A binder at this site faces a mixed chemical problem: helices and loops present aromatic and aliphatic side chains among charged and polar ones. It must cover the greasy surface without burying polar groups that lack a partner. The target is the putative DNA-binding transcriptional regulator AlpA from Actinomycetes, possibly just one domain of it, and the binder is an antibody Fv.

Target sequence: MAAATKSRPRPGYANTDQAAAYLGVAKQTLANWRSTGRGPKFSRRGRVVRYRWADLDAWMAGEQR

Starting heavy and light chains: VH: QVQLVQSGSELKKPGASVKVSCKASEYTSKYYVINWVKQAPGQGFEWMGWIFTYIGTPTYAQGFTGRFVFSLDTSVSTAYLQISSLKAEDTATYYCANRKESYFQYWGQGTTVTVSS VL: DVVMTQTPPSLPVNPGEPASISCRSSQSLLGSDGITTLHWYLQKPGQSPQLLIYKVSNRASGVPDRFSGSGSGTDFTLKISWVEAEDVGVYFCSQFRLSRSTFGGGTKLEIK

In silico complex, binder last:
Amino acid sequence: MAAATKSRPRPGYANTDQAAAYLGVAKQTLANWRSTGRGPKFSRRGRVVRYRWADLDAWMAGEQR
Amino acid sequence: QVQLVQSGSELKKPGASVKVSCKASEYTSKYYVINWVKQAPGQGFEWMGWIFTYIGTPTYAQGFTGRFVFSLDTSVSTAYLQISSLKAEDTATYYCANRKESYFQYWGQGTTVTVSS
Amino acid sequence: DVVMTQTPPSLPVNPGEPASISCRSSQSLLGSDGITTLHWYLQKPGQSPQLLIYKVSNRASGVPDRFSGSGSGTDFTLKISWVEAEDVGVYFCSQFRLSRSTFGGGTKLEIK
């Protein structure tokens, strides 16, 4: 959500670039994970790949084990 | 090359607040992750957390979830660290740094906050 | 959080001699992507930190090839094949796992 100064509301979905930056991995890492059934949950709507921010957080929580 | 320019050092009394700015001089990517790092005098670094320039919700390290607030003003490419209810142990140099993937590629020059009576 | 243990805390070295700094993590730093997120920084006297080595062994731009990094899993080493006067400062390792970072305690490199 917005911080104390001007910032945009968090969108419901991240694109691949935003998800890669958020997780601290290369964009190609996310692409490879999608094709091999690994990594965070994603959705596909046509050609567009999207990640829910909550699913990125959940994936990181699962990786702690 | 990104330059991160921080606001000037500050002398504060206990109980006051301080707001440190960190301005990026150039955009070479639409996505910046700005981290904040504390270095107390003569000591090493404590990672305080980060804020993603396109997300309004920051992430805080354990120990920095109370009096510390990260924020953004994207219209002037500036990140902020605000510390409220300043204590003597807040005396430190505070750095901002951009994260590329997993590492801190460029660092600001640091802002020294001194909290004394 | 992942604990980073760095040795030695102080490293006096004669000019021209090699130096070696060890960094150990409490957990493996190997990610699911096959990338090990161990990095080294140098803070020269009176300066802000600068990136030295990223992802174990990759030299940052402008870093001389006498600096090298190695290691895997939980054990990592920064080596300087010969120390020069401008190398003095505090060397820090850091880790990045699951969008969180921690730093080693630092190694102060000094000229004898």

Every structure and binding outcome here is computed, not measured. Numbering runs sequentially along each chain, without a standard antibody scheme. Each trial modifies the running best, initially the starting design, and is compared with it.

## Trial 1: heavy 55

Problem: What does heavy Ile55→Ser do in CDR-H2?

Solution: Predicted binding is about the same. Isoleucine lies against target Tyr22 and Trp53, whereas the small, polar serine meets target Arg10. Heavy Phe52 also leaves target Ala21. This hydrophobic contact appears dispensable, but with nothing gained, Ile55 stays.

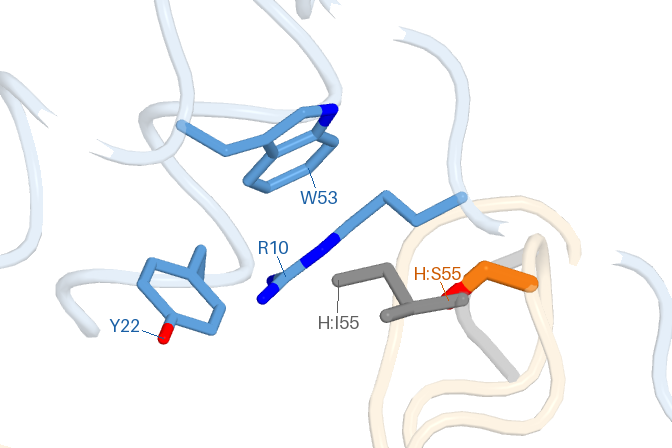
Heavy Ile55→Ser with target Arg10, Tyr22 and Trp53; close-ups show the old side chain gray, the new one orange and target residues blue. Throughout, dashed lines are the polar contacts of just the one model drawn; only those that persist from model to model count as bonds in the text.

## Trial 2: light 32

Problem: How does light Ser32→Ile fare in CDR-L1?

Solution: The model sees little difference. Serine touches target Trp33 and hydrogen-bonds to target Glu63. Isoleucine, lacking a hydroxyl, rests on target Trp33 and Trp59 while its backbone bonds to target Arg38. The exchange seems roughly even, and Ser32 remains.

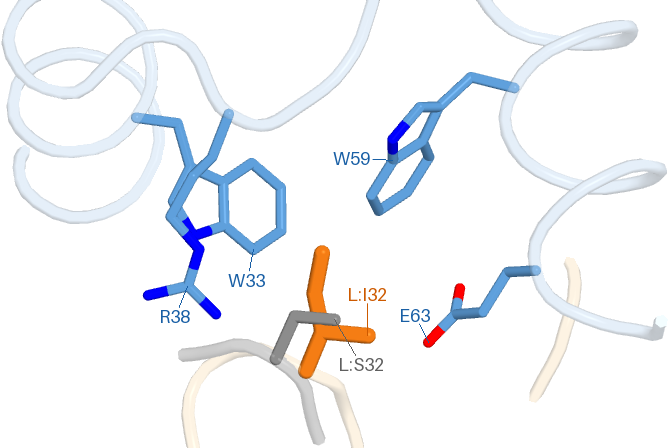
Light Ser32→Ile with target Trp33, Arg38, Trp59 and Glu63.

## Trial 3: light 98

Problem: What follows from light Leu98→Gly in CDR-L3?

Solution: Predicted binding is stronger. Leucine presses against polar target Glu63 and Gln64, while glycine makes a backbone hydrogen bond to Gln64. Light Arg100 also reaches that glutamine, although light Ser99 loses its bond to the target Tyr22 backbone. Removing the side chain may let the loop settle more comfortably. This becomes the running best.

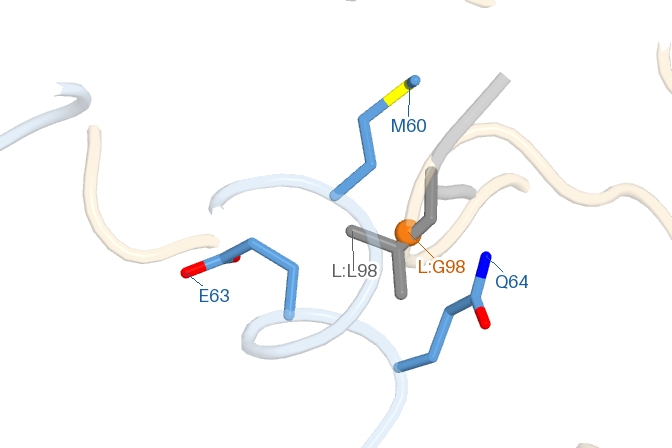
Light Leu98→Gly with target Met60, Glu63 and Gln64.

## Trial 4: light 99

Problem: How does light Ser99→Glu affect CDR-L3?

Solution: The design is less likely to bind, by the model. In the running best, serine bonds to the target Leu23 backbone and touches target Met60. Glutamate only grazes target Lys6, Arg8 and Met60, and the shifted binder loses contacts with target Gly24, Ala26 and Arg38. A longer, charged side chain probably fits poorly here, so serine stays.

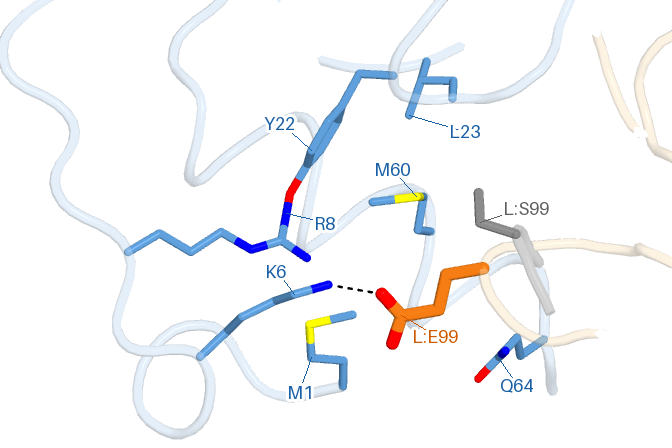
Light Ser99→Glu with target Lys6, Arg8, Leu23 and Met60.

## Trial 5: heavy 56, light 96

Problem: What comes of heavy Gly56→Ser + light Phe96→Ile, in CDR-H2 and CDR-L3?

Solution: Predicted binding weakens. Neither residue at heavy 56 holds a steady target contact. Light Phe96 covers target Gly24, where the absent side chain leaves room for a flat ring; isoleucine meets target Met60 instead. The binder moves, and heavy Arg99 loses its bond to the target Ala21 backbone. Either replacement could be responsible, and both are dropped.

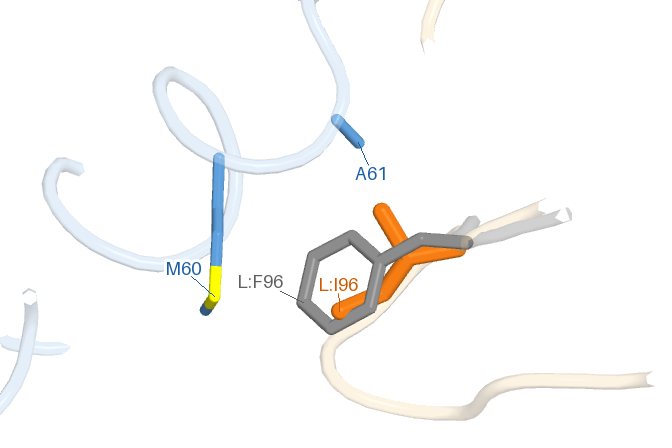
Light Phe96→Ile with target Met60 and Ala61, the old binder laid onto the new pose.

## Trial 6: heavy 30, light 98 and 99

Problem: How does heavy Lys30→Asp in CDR-H1 + light Gly98→Leu + light Ser99→Gly perform?

Solution: By the model, binding becomes more likely. Heavy 30 has no steady contact before or after. Light Leu98 gives up the bond to target Gln64 and brushes target Trp59 and Met60. Light Gly99 loses the bond to target Leu23 and only skims Met60. The pose changes, but these thinner contacts do not explain the gain. All three replacements enter the running best.

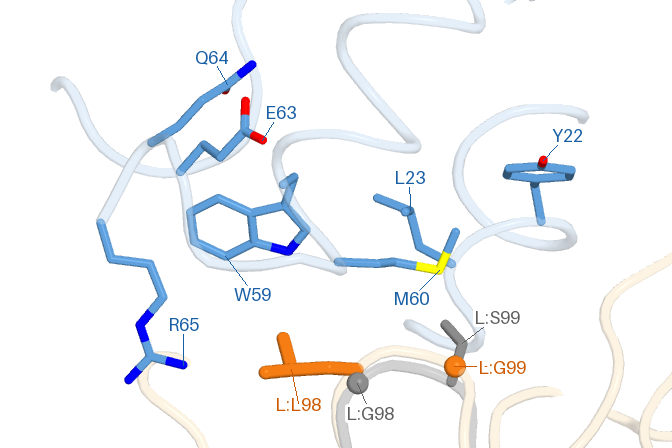
Light Gly98→Leu + light Ser99→Gly with target Leu23, Trp59, Met60 and Gln64.

## Trial 7: heavy 30 and 54, light 33

Problem: What happens with heavy Asp30→Lys + heavy Tyr54→Phe in CDR-H2 + light Asp33→Asn in CDR-L1?

Solution: Weaker binding is predicted. Heavy 30 still lacks a steady contact, and heavy Phe54 keeps tyrosine's partners, target Pro11, Gln18 and Trp53. Light 33, now uncharged, trades its bond to target Thr29 for bonds to the target Trp59 and Gly62 backbones. In the altered pose, heavy Arg99 loses its bond to target Ala21, which may contribute. None is kept.

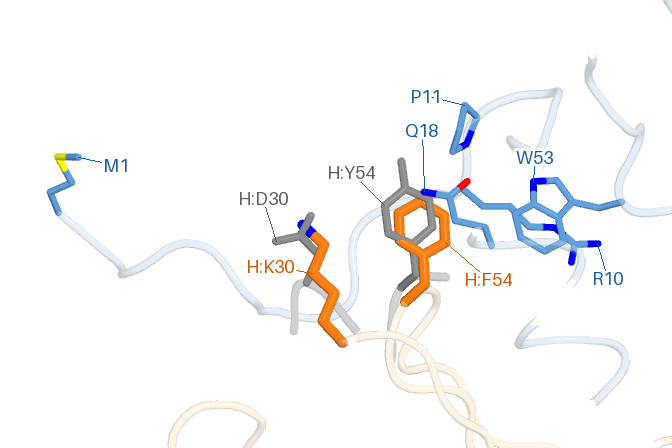
Heavy Tyr54→Phe + heavy Asp30→Lys with target Pro11, Gln18 and Trp53.

## Trial 8: heavy 102

Problem: What does heavy Ser102→Pro do in CDR-H3?

Solution: Predicted binding is much weaker. Both residues scarcely reach target Gly24, but neighboring heavy Glu101 loses target Ala26. Proline restricts the backbone and removes its amide hydrogen, so it may disturb the loop's shape. Serine is retained.

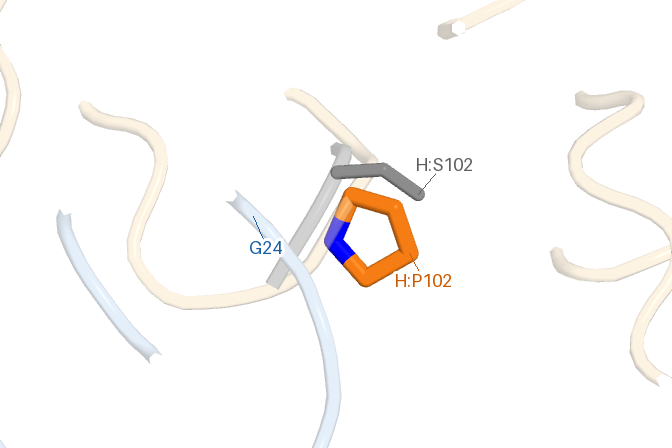
Heavy Ser102→Pro with target Gly24.

## Trial 9: light 33 and 98

Problem: How does light Asp33→Asn + light Leu98→Ile turn out?

Solution: The model rates binding as less likely. Asparagine preserves aspartate's hydrogen bond to target Thr29. Where leucine made glancing contact, isoleucine lies against target Met60, Glu63 and Gln64, with a backbone bond to Gln64, and the pose shifts. The added contacts do not explain the decline; lost charge or branching near the backbone might. Neither replacement stays.

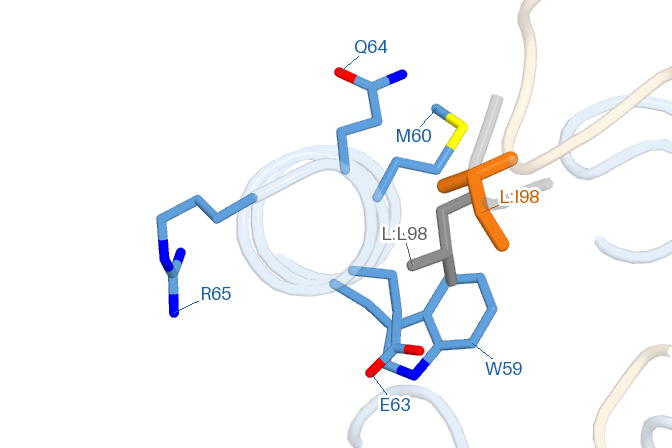
Light Leu98→Ile with target Trp59, Met60, Glu63 and Gln64.

## Trial 10: light 32

Problem: What is the effect of light Ser32→Thr?

Solution: Predicted binding hardly changes. Although the binder moves, both residues bond to target Arg38 through their backbone, an interaction that needs no particular side chain. As with isoleucine, the position seems tolerant. Ser32 stays.

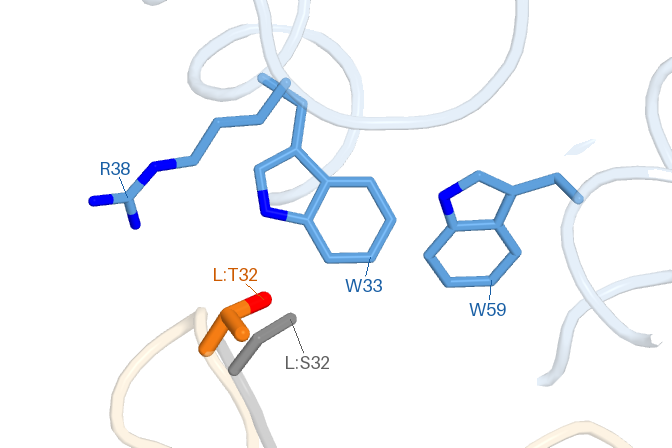
Light Ser32→Thr with target Trp33, Arg38 and Trp59.

## Trial 11: heavy 31 and 54

Problem: What results from heavy Tyr31→Asp in CDR-H1 + heavy Tyr54→Phe?

Solution: The pair weakens predicted binding. Heavy Tyr31 covers target Gln18 and Ala21 and bonds to the target Asp17 backbone; aspartate only brushes Gln18. Heavy Phe54 keeps target Gln18 and Trp53 but loses Pro11 as the pose changes. Trading a broad ring for a negative charge near Asp17 is a plausible cause, though untested alone. Both tyrosines remain.

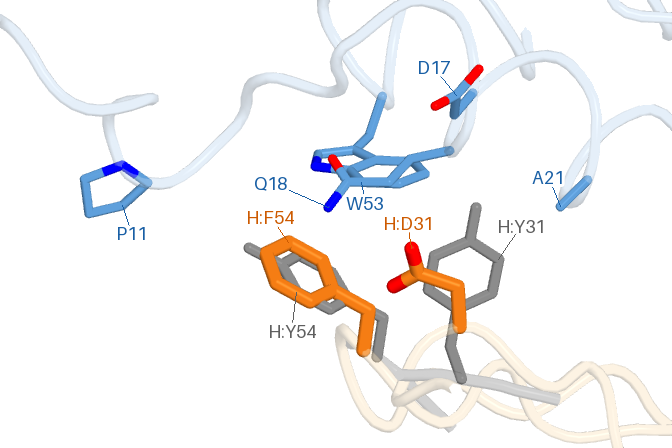
Heavy Tyr54→Phe + heavy Tyr31→Asp with target Pro11, Asp17, Gln18, Ala21 and Trp53.

## Trial 12: light 35 and 98

Problem: How does light Ile35→Val in CDR-L1 + light Leu98→Gly fare?

Solution: This design is more likely to bind, by the model. Valine gives up isoleucine's faint touch on target Thr29, and light Asp33 loses its bond there. Glycine restores the backbone bond to target Gln64, which light Arg100 also contacts again. Light Ser32 and Arg97 gain bonds to target Glu63. The echo of trial 3 suggests that glycine contributes, though valine's share is unknown. Both join the running best.

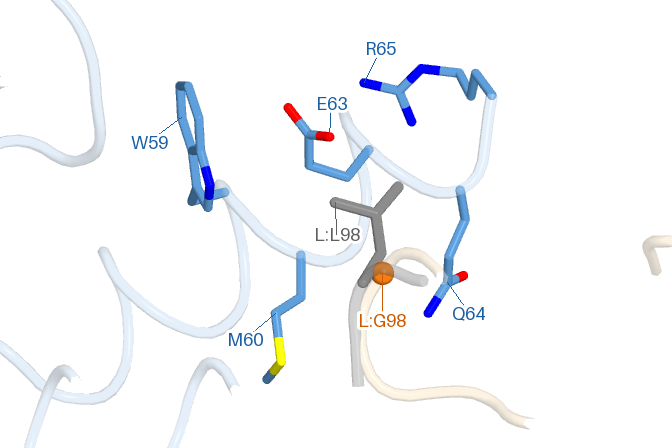
Light Leu98→Gly with target Trp59, Met60, Glu63 and Gln64.

## Trial 13: heavy 99

Problem: What follows from heavy Arg99→Leu in CDR-H3?

Solution: Predicted binding is far weaker. Arginine hydrogen-bonds to the backbone of target Ala21 and Tyr22, near the end of a helix, where exposed carbonyls suit a positively charged donor. Leucine's side chain cannot do this, and the model finds no reliable placement for the binder. Arginine appears to be an anchor, and it stays.

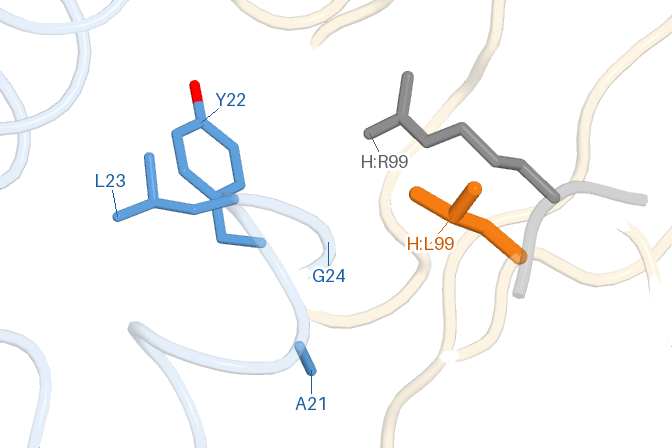
Heavy Arg99→Leu with target Ala21, Tyr22, Leu23 and Gly24.

## Trial 14: heavy 31, 99 and 102

Problem: What about heavy Tyr31→Arg + heavy Arg99→Leu + heavy Ser102→His?

Solution: Binding is much less likely, by the model. The original residues contact target Asp17, Gln18, Ala21, Tyr22 and, faintly, Gly24; the variant's pose is too uncertain to assign new contacts. Heavy Leu99 alone has this effect, so the other replacements evidently do not rescue it and cannot be judged separately. All are discarded.

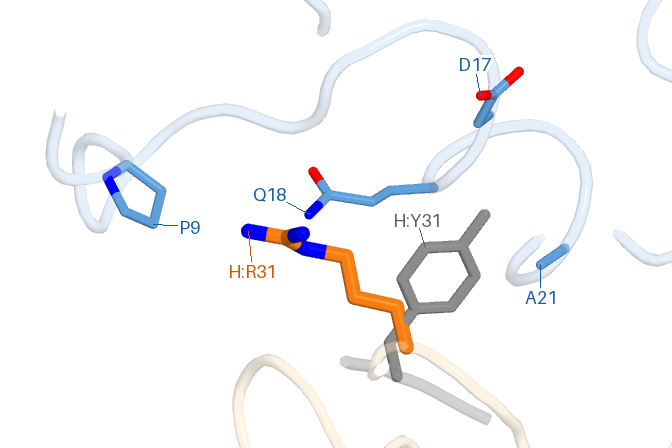
Heavy Tyr31→Arg with target Asp17, Gln18 and Ala21, the variant laid onto the earlier design's pose.

## Trial 15: heavy 52, light 32 and 98

Problem: What comes of heavy Phe52→Leu in CDR-H2 + light Ser32→Val + light Gly98→Met?

Solution: The model predicts much weaker binding. Phenylalanine spans target Gln18, Ala21, Tyr22 and Trp53, while leucine reaches only Trp53. Valine and methionine add packing around target Glu63 but give up the hydrogen bonds to Glu63 and Gln64. The binder shifts, pulling heavy Trp50 off target Met60 and heavy Tyr54 off target Gln18 and Trp53. Aromatic and polar losses may add up. Nothing carries forward.

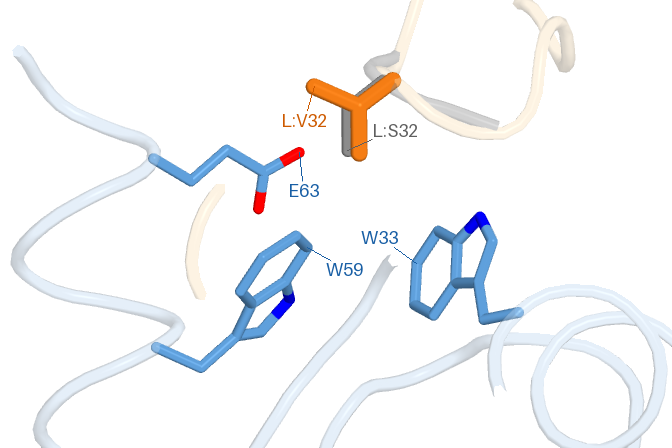
Light Ser32→Val with target Trp33, Trp59 and Glu63, the old binder laid onto the new pose.

## Trial 16: heavy 52 and 101, light 97

Problem: How does heavy Phe52→Val + heavy Glu101→Met in CDR-H3 + light Arg97→Lys in CDR-L3 perform?

Solution: Predicted binding is weaker. Of phenylalanine's partners, valine keeps only target Tyr22. Methionine adds target Val25 to glutamate's contact with target Ala26. Lysine touches target Glu63 but lacks arginine's bond to its backbone. A smaller residue at heavy 52 again covers less, which may matter, though no replacement is isolated. The running best stands.

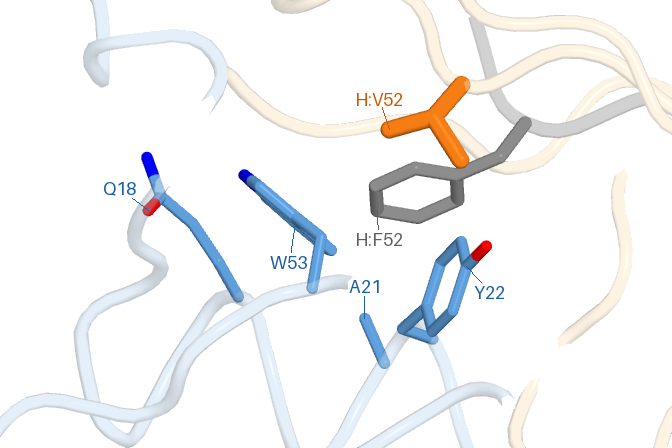
Heavy Phe52→Val with target Gln18, Ala21, Tyr22 and Trp53.

## Trial 17: light 33, 99 and 100

Problem: What happens with light Asp33→Lys + light Gly99→Tyr + light Arg100→Gly, in CDR-L1 and CDR-L3?

Solution: The variant is far less likely to bind, by the model. With its charge reversed, light 33 moves from target Thr29 and Trp33 to target Val25 and Trp59. Tyrosine gains bonds to target Asp57 and lies against target Met60, but light Gly100 loses target Gln64. The displaced binder also loses light Ser32's bond to target Glu63. The new bonds apparently cannot offset these losses, and none of the replacements is kept.

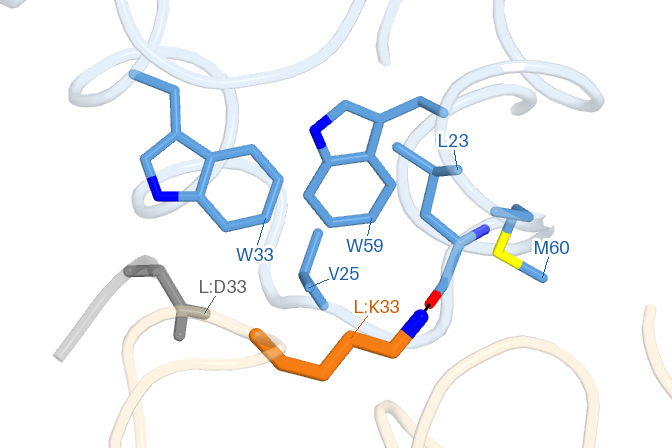
Light Asp33→Lys with target Val25, Trp33 and Trp59, the old binder laid onto the new pose.

## What the predictions favor

The overall best comes from trial 12 and differs from the start by heavy Lys30→Asp + light Ile35→Val + light Leu98→Gly + light Ser99→Gly. Its predicted binding is much stronger than the start's, and its interface is modelled with confidence.

Final heavy and light chains: VH: QVQLVQSGSELKKPGASVKVSCKASEYTSDYYVINWVKQAPGQGFEWMGWIFTYIGTPTYAQGFTGRFVFSLDTSVSTAYLQISSLKAEDTATYYCANRKESYFQYWGQGTTVTVSS VL: DVVMTQTPPSLPVNPGEPASISCRSSQSLLGSDGVTTLHWYLQKPGQSPQLLIYKVSNRASGVPDRFSGSGSGTDFTLKISWVEAEDVGVYFCSQFRGGRSTFGGGTKLEIK

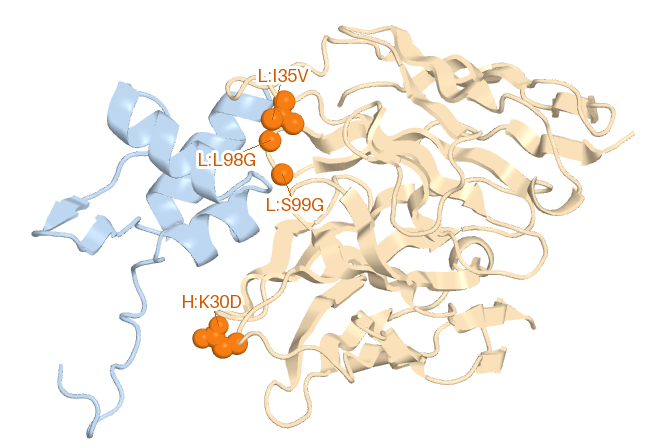
The whole final complex, with the target pale blue, the binder pale orange and side chains that differ from the start as orange spheres.

The predictions favor arginine at heavy 99, bonding to the backbone of target Ala21 and Tyr22. Around it, the aromatic heavy Tyr31, Trp50, Phe52 and Tyr54 cover target Gln18, Ala21, Tyr22, Trp53 and Met60, while light Phe96 covers target Leu23 and Gly24. Evidence for these rings comes from combined replacements or, for Trp50, contacts alone.

Near target Glu63 and Gln64, the model favors a light CDR-L3 with glycines at 98 and 99 between Arg97 and Arg100; only Gly98 shows a gain by itself. Light 32 and heavy 55 tolerate the single replacements tried, and light 33 fares best as aspartate, though it never changes alone.

The clearest things to avoid, by these predictions, are leucine at heavy 99, proline at heavy 102 and glutamate at light 99. Smaller side chains in place of the interface rings also warrant caution, and extra contacts that come with a shifted pose are no guarantee of stronger predicted binding.